Designing an antibody Fv against a mycobacterial polyketide cyclase

The target is a polyketide cyclase from Mycobacteriaceae, or possibly one domain of it. The site combines a partly hydrophobic helix with several strands and loops carrying polar and charged side chains.

Target sequence: MSTSGSGDEITDEDLRQVVFGDLEVPSDAVVGEWVRTPHGILRDLTFSPIYEEPGVGTVELLGQQAQNGEIRYGVRINVNGDVSTELASLIRAAIADTVSNAESLNGESAP

Starting Fv: VH: EVQLQESGTELVKPGASVKISCKASGYTFTNYDMHWVKQRPEQGLEWIGYIYPKSGRTKYNEKFKVKATLTADQSSSTAYMQLNSLTSEDSAVYFCKRSGPFDDYEDYWGQGTTLTVSS VL: DIELTQSPSSLSASLGGKVTITCKASQDVYKGLGWYQHKPGKGPRLLIHYANILQPGIPSRFRGSGSGRDYSFSISNLEGGDIATYYCLQDFLLHTFGGGTKLEIK

This is the structural model for those sequences.
Amino acid sequence: MSTSGSGDEITDEDLRQVVFGDLEVPSDAVVGEWVRTPHGILRDLTFSPIYEEPGVGTVELLGQQAQNGEIRYGVRINVNGDVSTELASLIRAAIADTVSNAESLNGESAP
Amino acid sequence: EVQLQESGTELVKPGASVKISCKASGYTFTNYDMHWVKQRPEQGLEWIGYIYPKSGRTKYNEKFKVKATLTADQSSSTAYMQLNSLTSEDSAVYFCKRSGPFDDYEDYWGQGTTLTVSS
Amino acid sequence: DIELTQSPSSLSASLGGKVTITCKASQDVYKGLGWYQHKPGKGPRLLIHYANILQPGIPSRFRGSGSGRDYSFSISNLEGGDIATYYCLQDFLLHTFGGGTKLEIK
């Protein structure tokens, strides 16, 4: 299983667990692995999609946690193919709700 | 303009304690970590630890866990380092340094606080 | 604890020359290594982060490289203003500075 480390992913979870295993995460988050980037060592937090339609796509809240415990929230949008104007309107509303949620969690006021 | 203004030079006696301050301006204090670094001419630079003012989370270099206590006052945008049971080995220049939890390559330092421990 | 062994501890070079400083970590730090310049009476200044990325405003005659445990830093076309002590820093697990390299220019 374990091999020499890649440049992008930290394969030594035990080292991170010793130093950063006490970080709190939202109870509804699915916690990803710590990833080495030029901008720091970060892990992804994923949440249940606000919008999900099989065959069409998803709109979901994402979090990215730094080693000091701070989480920066964003939006993941996956939509493929052509959609009706009615479905597009639902997706637009889901995006707006998710953006508003992310901005509130980041400590910014919604427009 | 991001600025970190440290307290002035301190002269203290062995066995005492001192509290060094680092007042931040030009940015949102609670959004960034504050690190502390010790500088001595013969021993170079040593990382002491950091505090994240938003949560109060701290991490320390093991060497300094007993010696130093890091705190932050959000209302005054000021980070503090208390050094206890001072000895001549604590005589140094102490820097505060802002670092982001994201985009941690930003480089903002205080001017340094010279601490002299002598009888 | 991650240790950094920085070499050499001091060096002397001529104006216009080139110097190389090395930093060896006790374990893989996954390019979580930066290089600082420190001059007396001033705060340290970050030159390079993530092993090889120059900070804004730092001339390209400063260069970093390496991966795993082995990293190096070089200065080409040395100028009088380069007289300083240089430190590596790992930021993979907490932070550790190397022992420093004092650079003098003849």

Every structure and binding outcome here is computed, not measured. Numbering is sequential along each chain. Antibody residues are marked heavy or light, and unmarked residues belong to the target.

The first mutant, light G32A + Y50P + L93N, is a much poorer predicted binder than the start. Originally, light Y50 rests against R36, T37 and P38, light L93 covers L15 and V19, and light G32 grazes R36. The mutant has no reliable pose. Proline may distort its loop and asparagine may suit the hydrophobic helix poorly, but the effects cannot be separated. The start remains the working design.

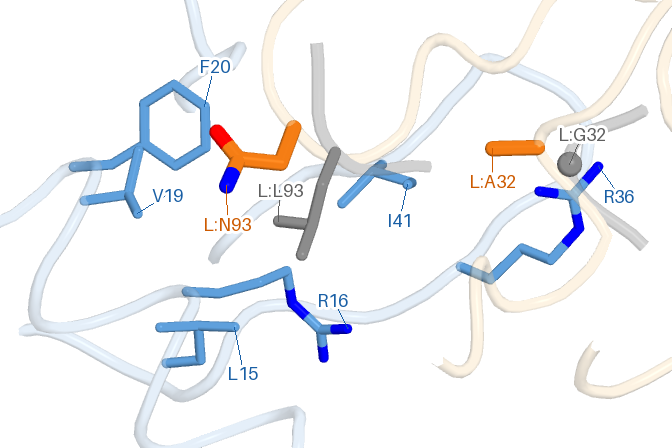
Light L93N and G32A near target L15, V19, R36 and I41, with old side chains gray, new ones orange and target residues blue. Only one of the repeated predictions is pictured each time, with dashes for its possible hydrogen bonds; the text follows the consensus of the predictions, so the two can differ.

Heavy P101F + light V29I is predicted to destabilize the complex greatly. Heavy P101 lies against N68 and E70, while light V29 has no consistent contact. With no dependable model of the mutant complex, the contacts leave the loss unexplained.

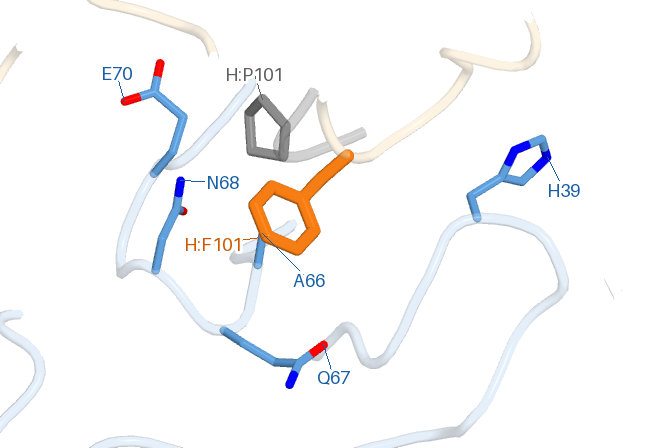
Heavy P101F beside target A66, N68 and E70.

With heavy Y50H + K54H, the Fv is expected to be a weaker binder. Heavy Y50 touches N68 and heavy K54 forms a salt bridge with E70, but neither histidine holds a contact, plausibly because histidine is shorter and mostly uncharged. The Fv shifts, picking up contacts with E9, I10 and F20 while heavy R57 loses D22 and L23.

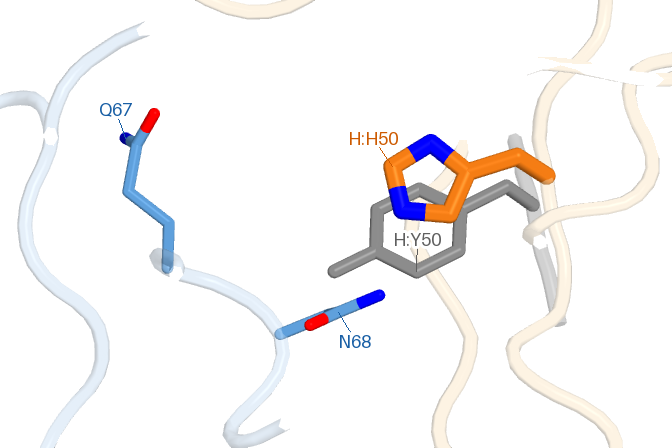
Heavy Y50H beside target Q67 and N68.

Light Y30E + Y50Q is a better predicted binder. Both tyrosines lean on the loop around R36. In their place, light E30 makes a backbone hydrogen bond to R36, and light Q50 stays against R36 while bonding to the T37 backbone. Hydrogen bonding may suit this loop better than aromatic bulk, even though light E30 sits near the similarly charged D12. This becomes the working design.

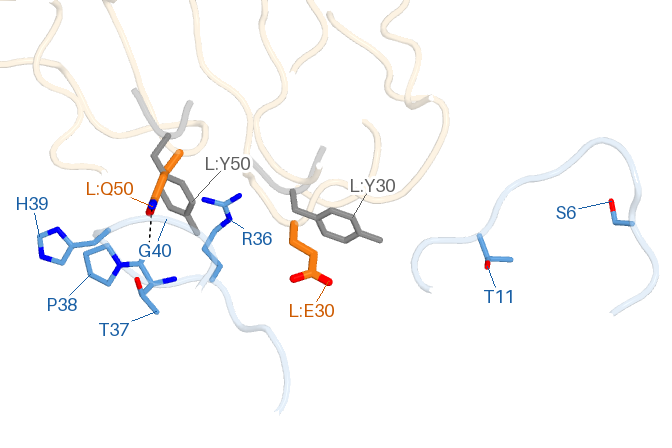
Light Y50Q and Y30E with target R36, T37 and P38.

Adding heavy Y50I + light F92L gives a poorer predicted binder. Heavy I50 loses the contact with N68. Light F92 lies against D12, R16 and I41, which leucine only skims, and heavy Y52 also lets go of E70. The smaller side chains probably fill these spaces less well.

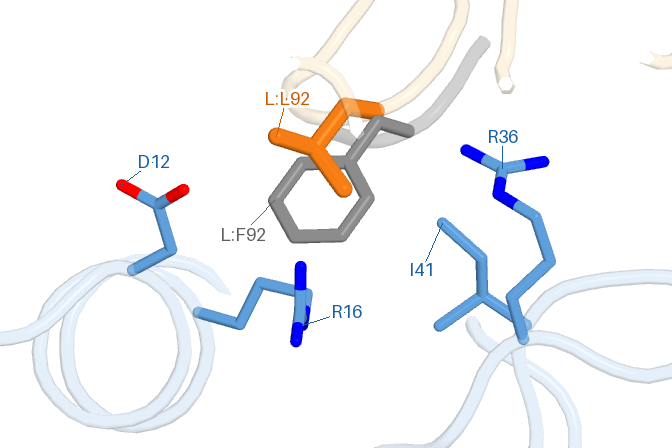
Light F92L among target D12, R16, R36 and I41.

Heavy Y105S + light E30R + light D91E is predicted to stabilize the complex. Heavy S105 gives up only glancing contacts. At light 30, an acid near D12 gives way to an arginine that bonds to the W34 backbone, although it approaches the positive R16. Light 91 trades its R36 salt bridge for a backbone hydrogen bond to Q67. Elsewhere, heavy K59 gains a salt bridge with D22 and the third heavy loop sheds some contacts. No single mutation can take the credit, and all three join the working design.

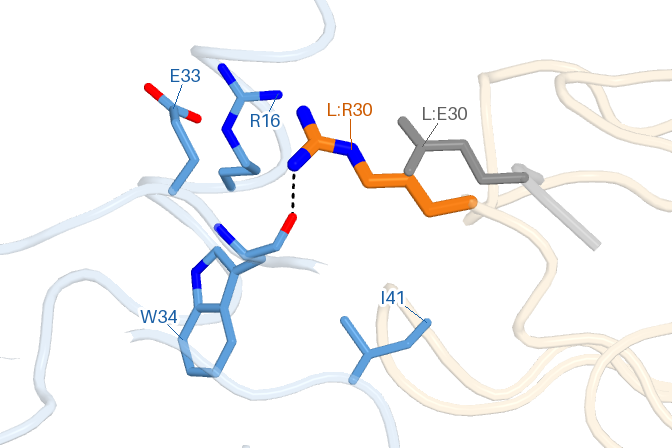
Light E30R near target R16, E33, W34 and I41.

A much weaker binder is expected from heavy D104N + light G32T. Both positions only brush the target before and after, yet three hydrogen bonds disappear: light R30 to W34, light N52 to R36 and light E91 to Q67. The damage looks indirect, perhaps because a branched side chain replacing glycine disturbs the light chain loops.

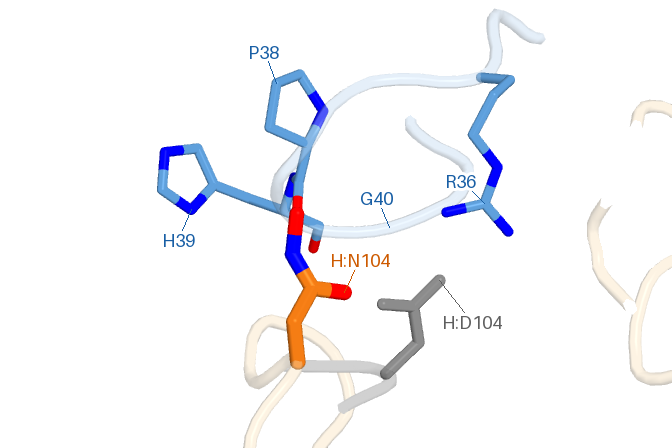
Heavy D104N near target P38, H39 and G40.

Heavy D33S + heavy Y52L + light R30L is a poorer predicted binder. Heavy S33 keeps the hydrogen bond to N68 but not the packing, and heavy L52, lacking tyrosine's ring and hydroxyl, loses E70. Light L30 swaps the W34 backbone bond for nonpolar contact with W34 and I41. Heavy R57 also loses several contacts, so a looser hold around N68 and E70 may be responsible.

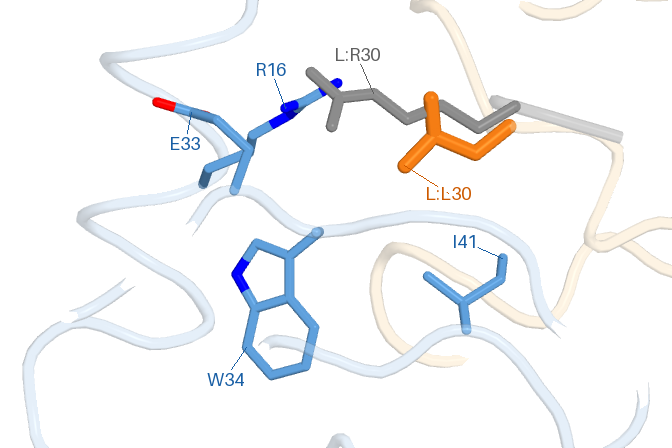
Light R30L near target R16, W34 and I41.

Heavy F102I + light Q50Y + light F92L is predicted to destabilize the complex severely. Heavy F102 spans L42, A66, E70, I71 and R72, whereas isoleucine reaches only L42. Light Y50 lacks glutamine's hydrogen bonds, and light L92 touches L15 instead of R16, F20, W34 and I41. The pose shifts, as might follow from removing two broad aromatic anchors.

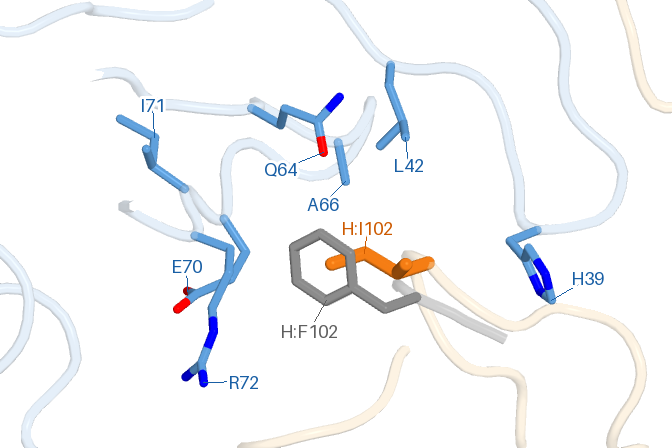
Heavy F102I among target L42, A66, E70, I71 and R72.

Light D28N + E91R makes a far poorer predicted binder. Light D28 scarcely meets D12, and light E91 bonds to Q67 through the backbone. The mutant cannot be placed reliably. Since aspartate and glutamate both fit at light 91, a long positive side chain near R36 is a plausible cause.

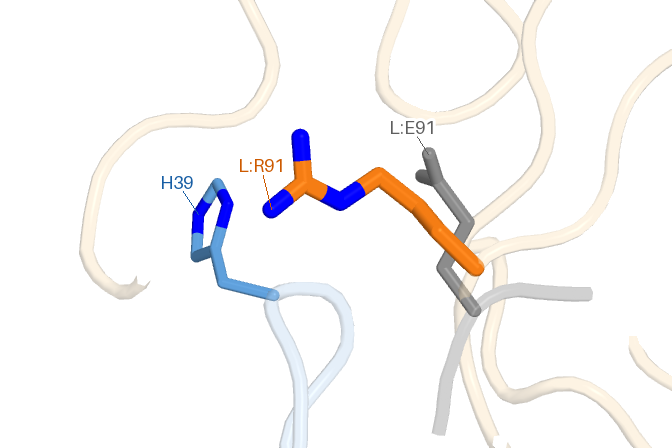
Light E91R with target H39.

Heavy Y50L + Y52F + R57K is expected to be a much weaker binder. The tyrosines flank N68, heavy Y52 bonds to E70, and heavy R57 engages both D22 and the V19 backbone. No convincing pose emerges, suggesting that retaining a ring or a charge may not be enough for this network.

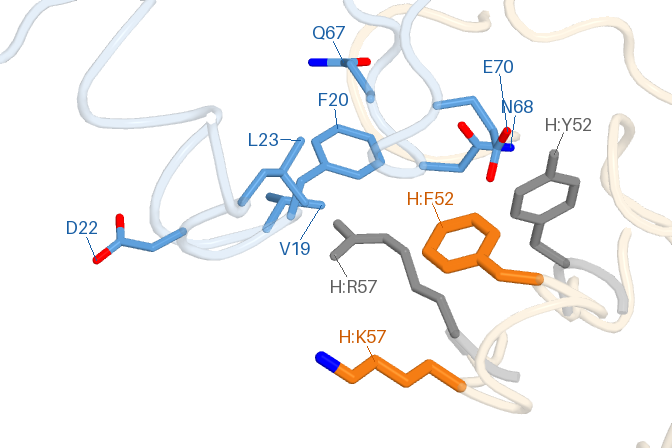
Heavy R57K and Y52F with target V19, D22, N68 and E70.

For heavy P101F + light L93M, the prediction is a less stable complex. Methionine covers the same L15, R16, V19 and F20 as leucine, and heavy F101 turns marginal contacts with A66, N68 and E70 into closer packing. The contacts do not explain the decline, though proline's rigidity may matter, as both mutants lacking it fare worse.

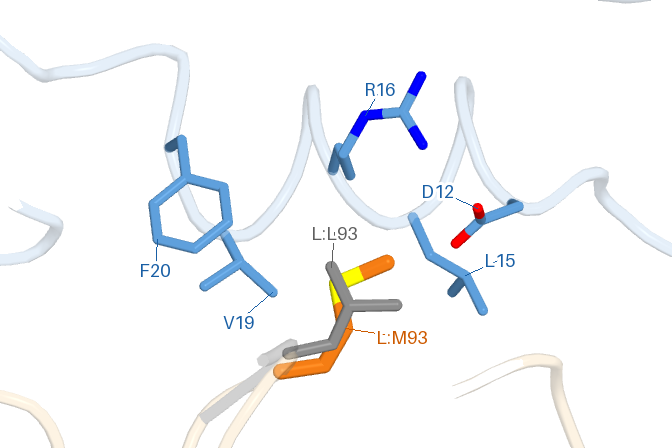
Light L93M against target L15, R16, V19 and F20.

Heavy Y52E + K54L + K59R is a far poorer predicted binder. In the working design, heavy Y52 and heavy K54 hold E70 while heavy K59 pairs with D22. The mutant has no trustworthy pose, but adding an acid beside E70 while removing its positive partner probably creates repulsion.

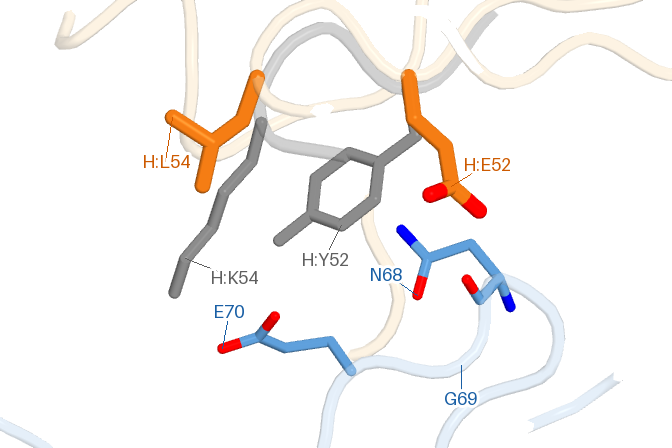
Heavy Y52E and K54L, overlaid on the earlier pose, near target N68, G69 and E70.

Heavy F102E + heavy D104N + light K31R is predicted to destabilize the complex sharply. Beforehand, heavy F102 covers the strands, heavy D104 grazes H39 and G40, and light K31 lies against R36. The new contacts cannot be modelled with confidence, but burying a charge where the ring sat is likely to be costly.

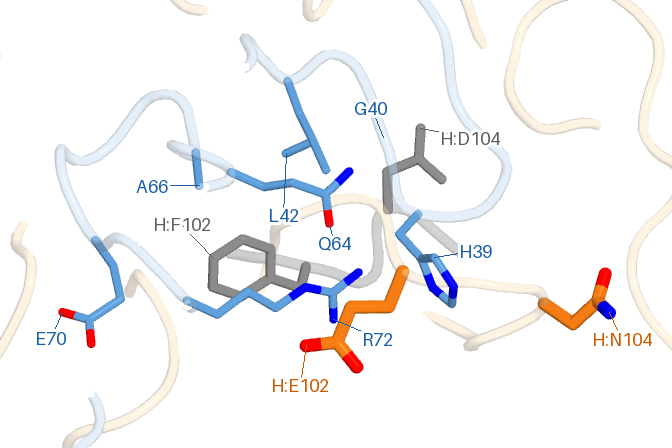
Heavy F102E and D104N, overlaid on the earlier pose, near target H39, L42, A66 and E70.

Heavy D104N + light K31R is expected to be a weaker binder than the working design. Heavy N104 gains a bond to the P38 backbone, but light R31 leaves R36, the Fv shifts, and the links from heavy K59 to D22 and light R30 to W34 break. The previous mutant differs only by heavy F102E and falls further, supporting the value of that ring.

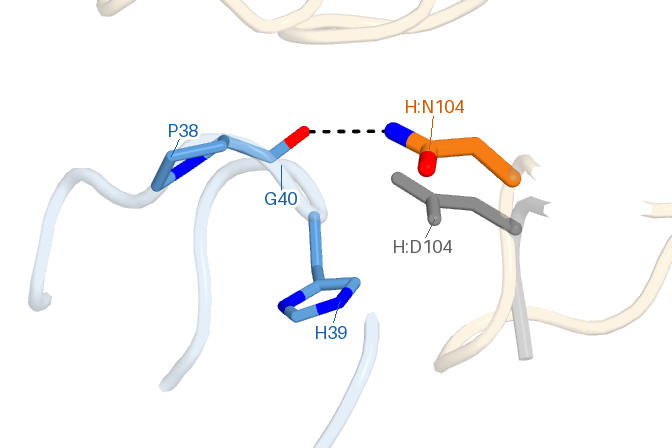
Heavy D104N beside target P38, H39 and G40.

The best design overall carries heavy Y105S and light Y30R + Y50Q + D91E. It is a better predicted binder than the start, with a moderately confident modelled interface.

Final Fv: VH: EVQLQESGTELVKPGASVKISCKASGYTFTNYDMHWVKQRPEQGLEWIGYIYPKSGRTKYNEKFKVKATLTADQSSSTAYMQLNSLTSEDSAVYFCKRSGPFDDSEDYWGQGTTLTVSS VL: DIELTQSPSSLSASLGGKVTITCKASQDVRKGLGWYQHKPGKGPRLLIHQANILQPGIPSRFRGSGSGRDYSFSISNLEGGDIATYYCLQEFLLHTFGGGTKLEIK

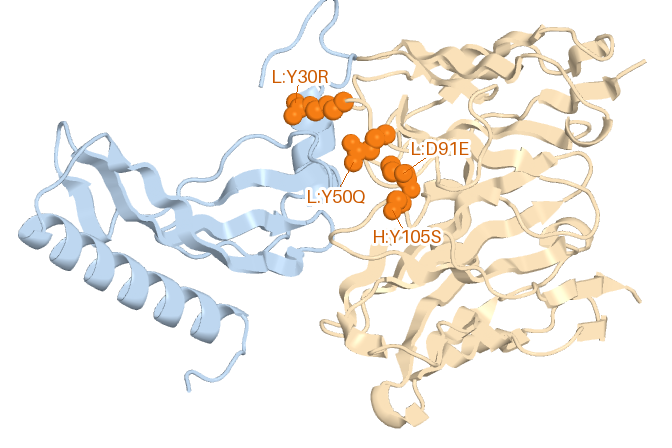
The final complex, with the target pale blue, the binder pale orange and side chains that differ from the start as orange spheres.

The predictions favor aromatic rings at heavy 102, over the strands, and light 92, between the helix and I41, with leucines at light 93 and 94 against the helix. Around N68 and E70 they favor aspartate at heavy 33, tyrosines at heavy 50 and 52, and lysine at heavy 54, while heavy R57 and heavy K59 complement D22. Along W34 to T37, hydrogen bonding side chains such as light R30 and light Q50 are favored, with an acid at light 91. Because the mutations come in groups, these individual preferences are inferences. The predictions argue against shrinking the aromatic anchors, placing acids near E70, making light 91 positive, or assuming that positions with little contact, such as heavy P101, heavy D104 and light G32, are free to change.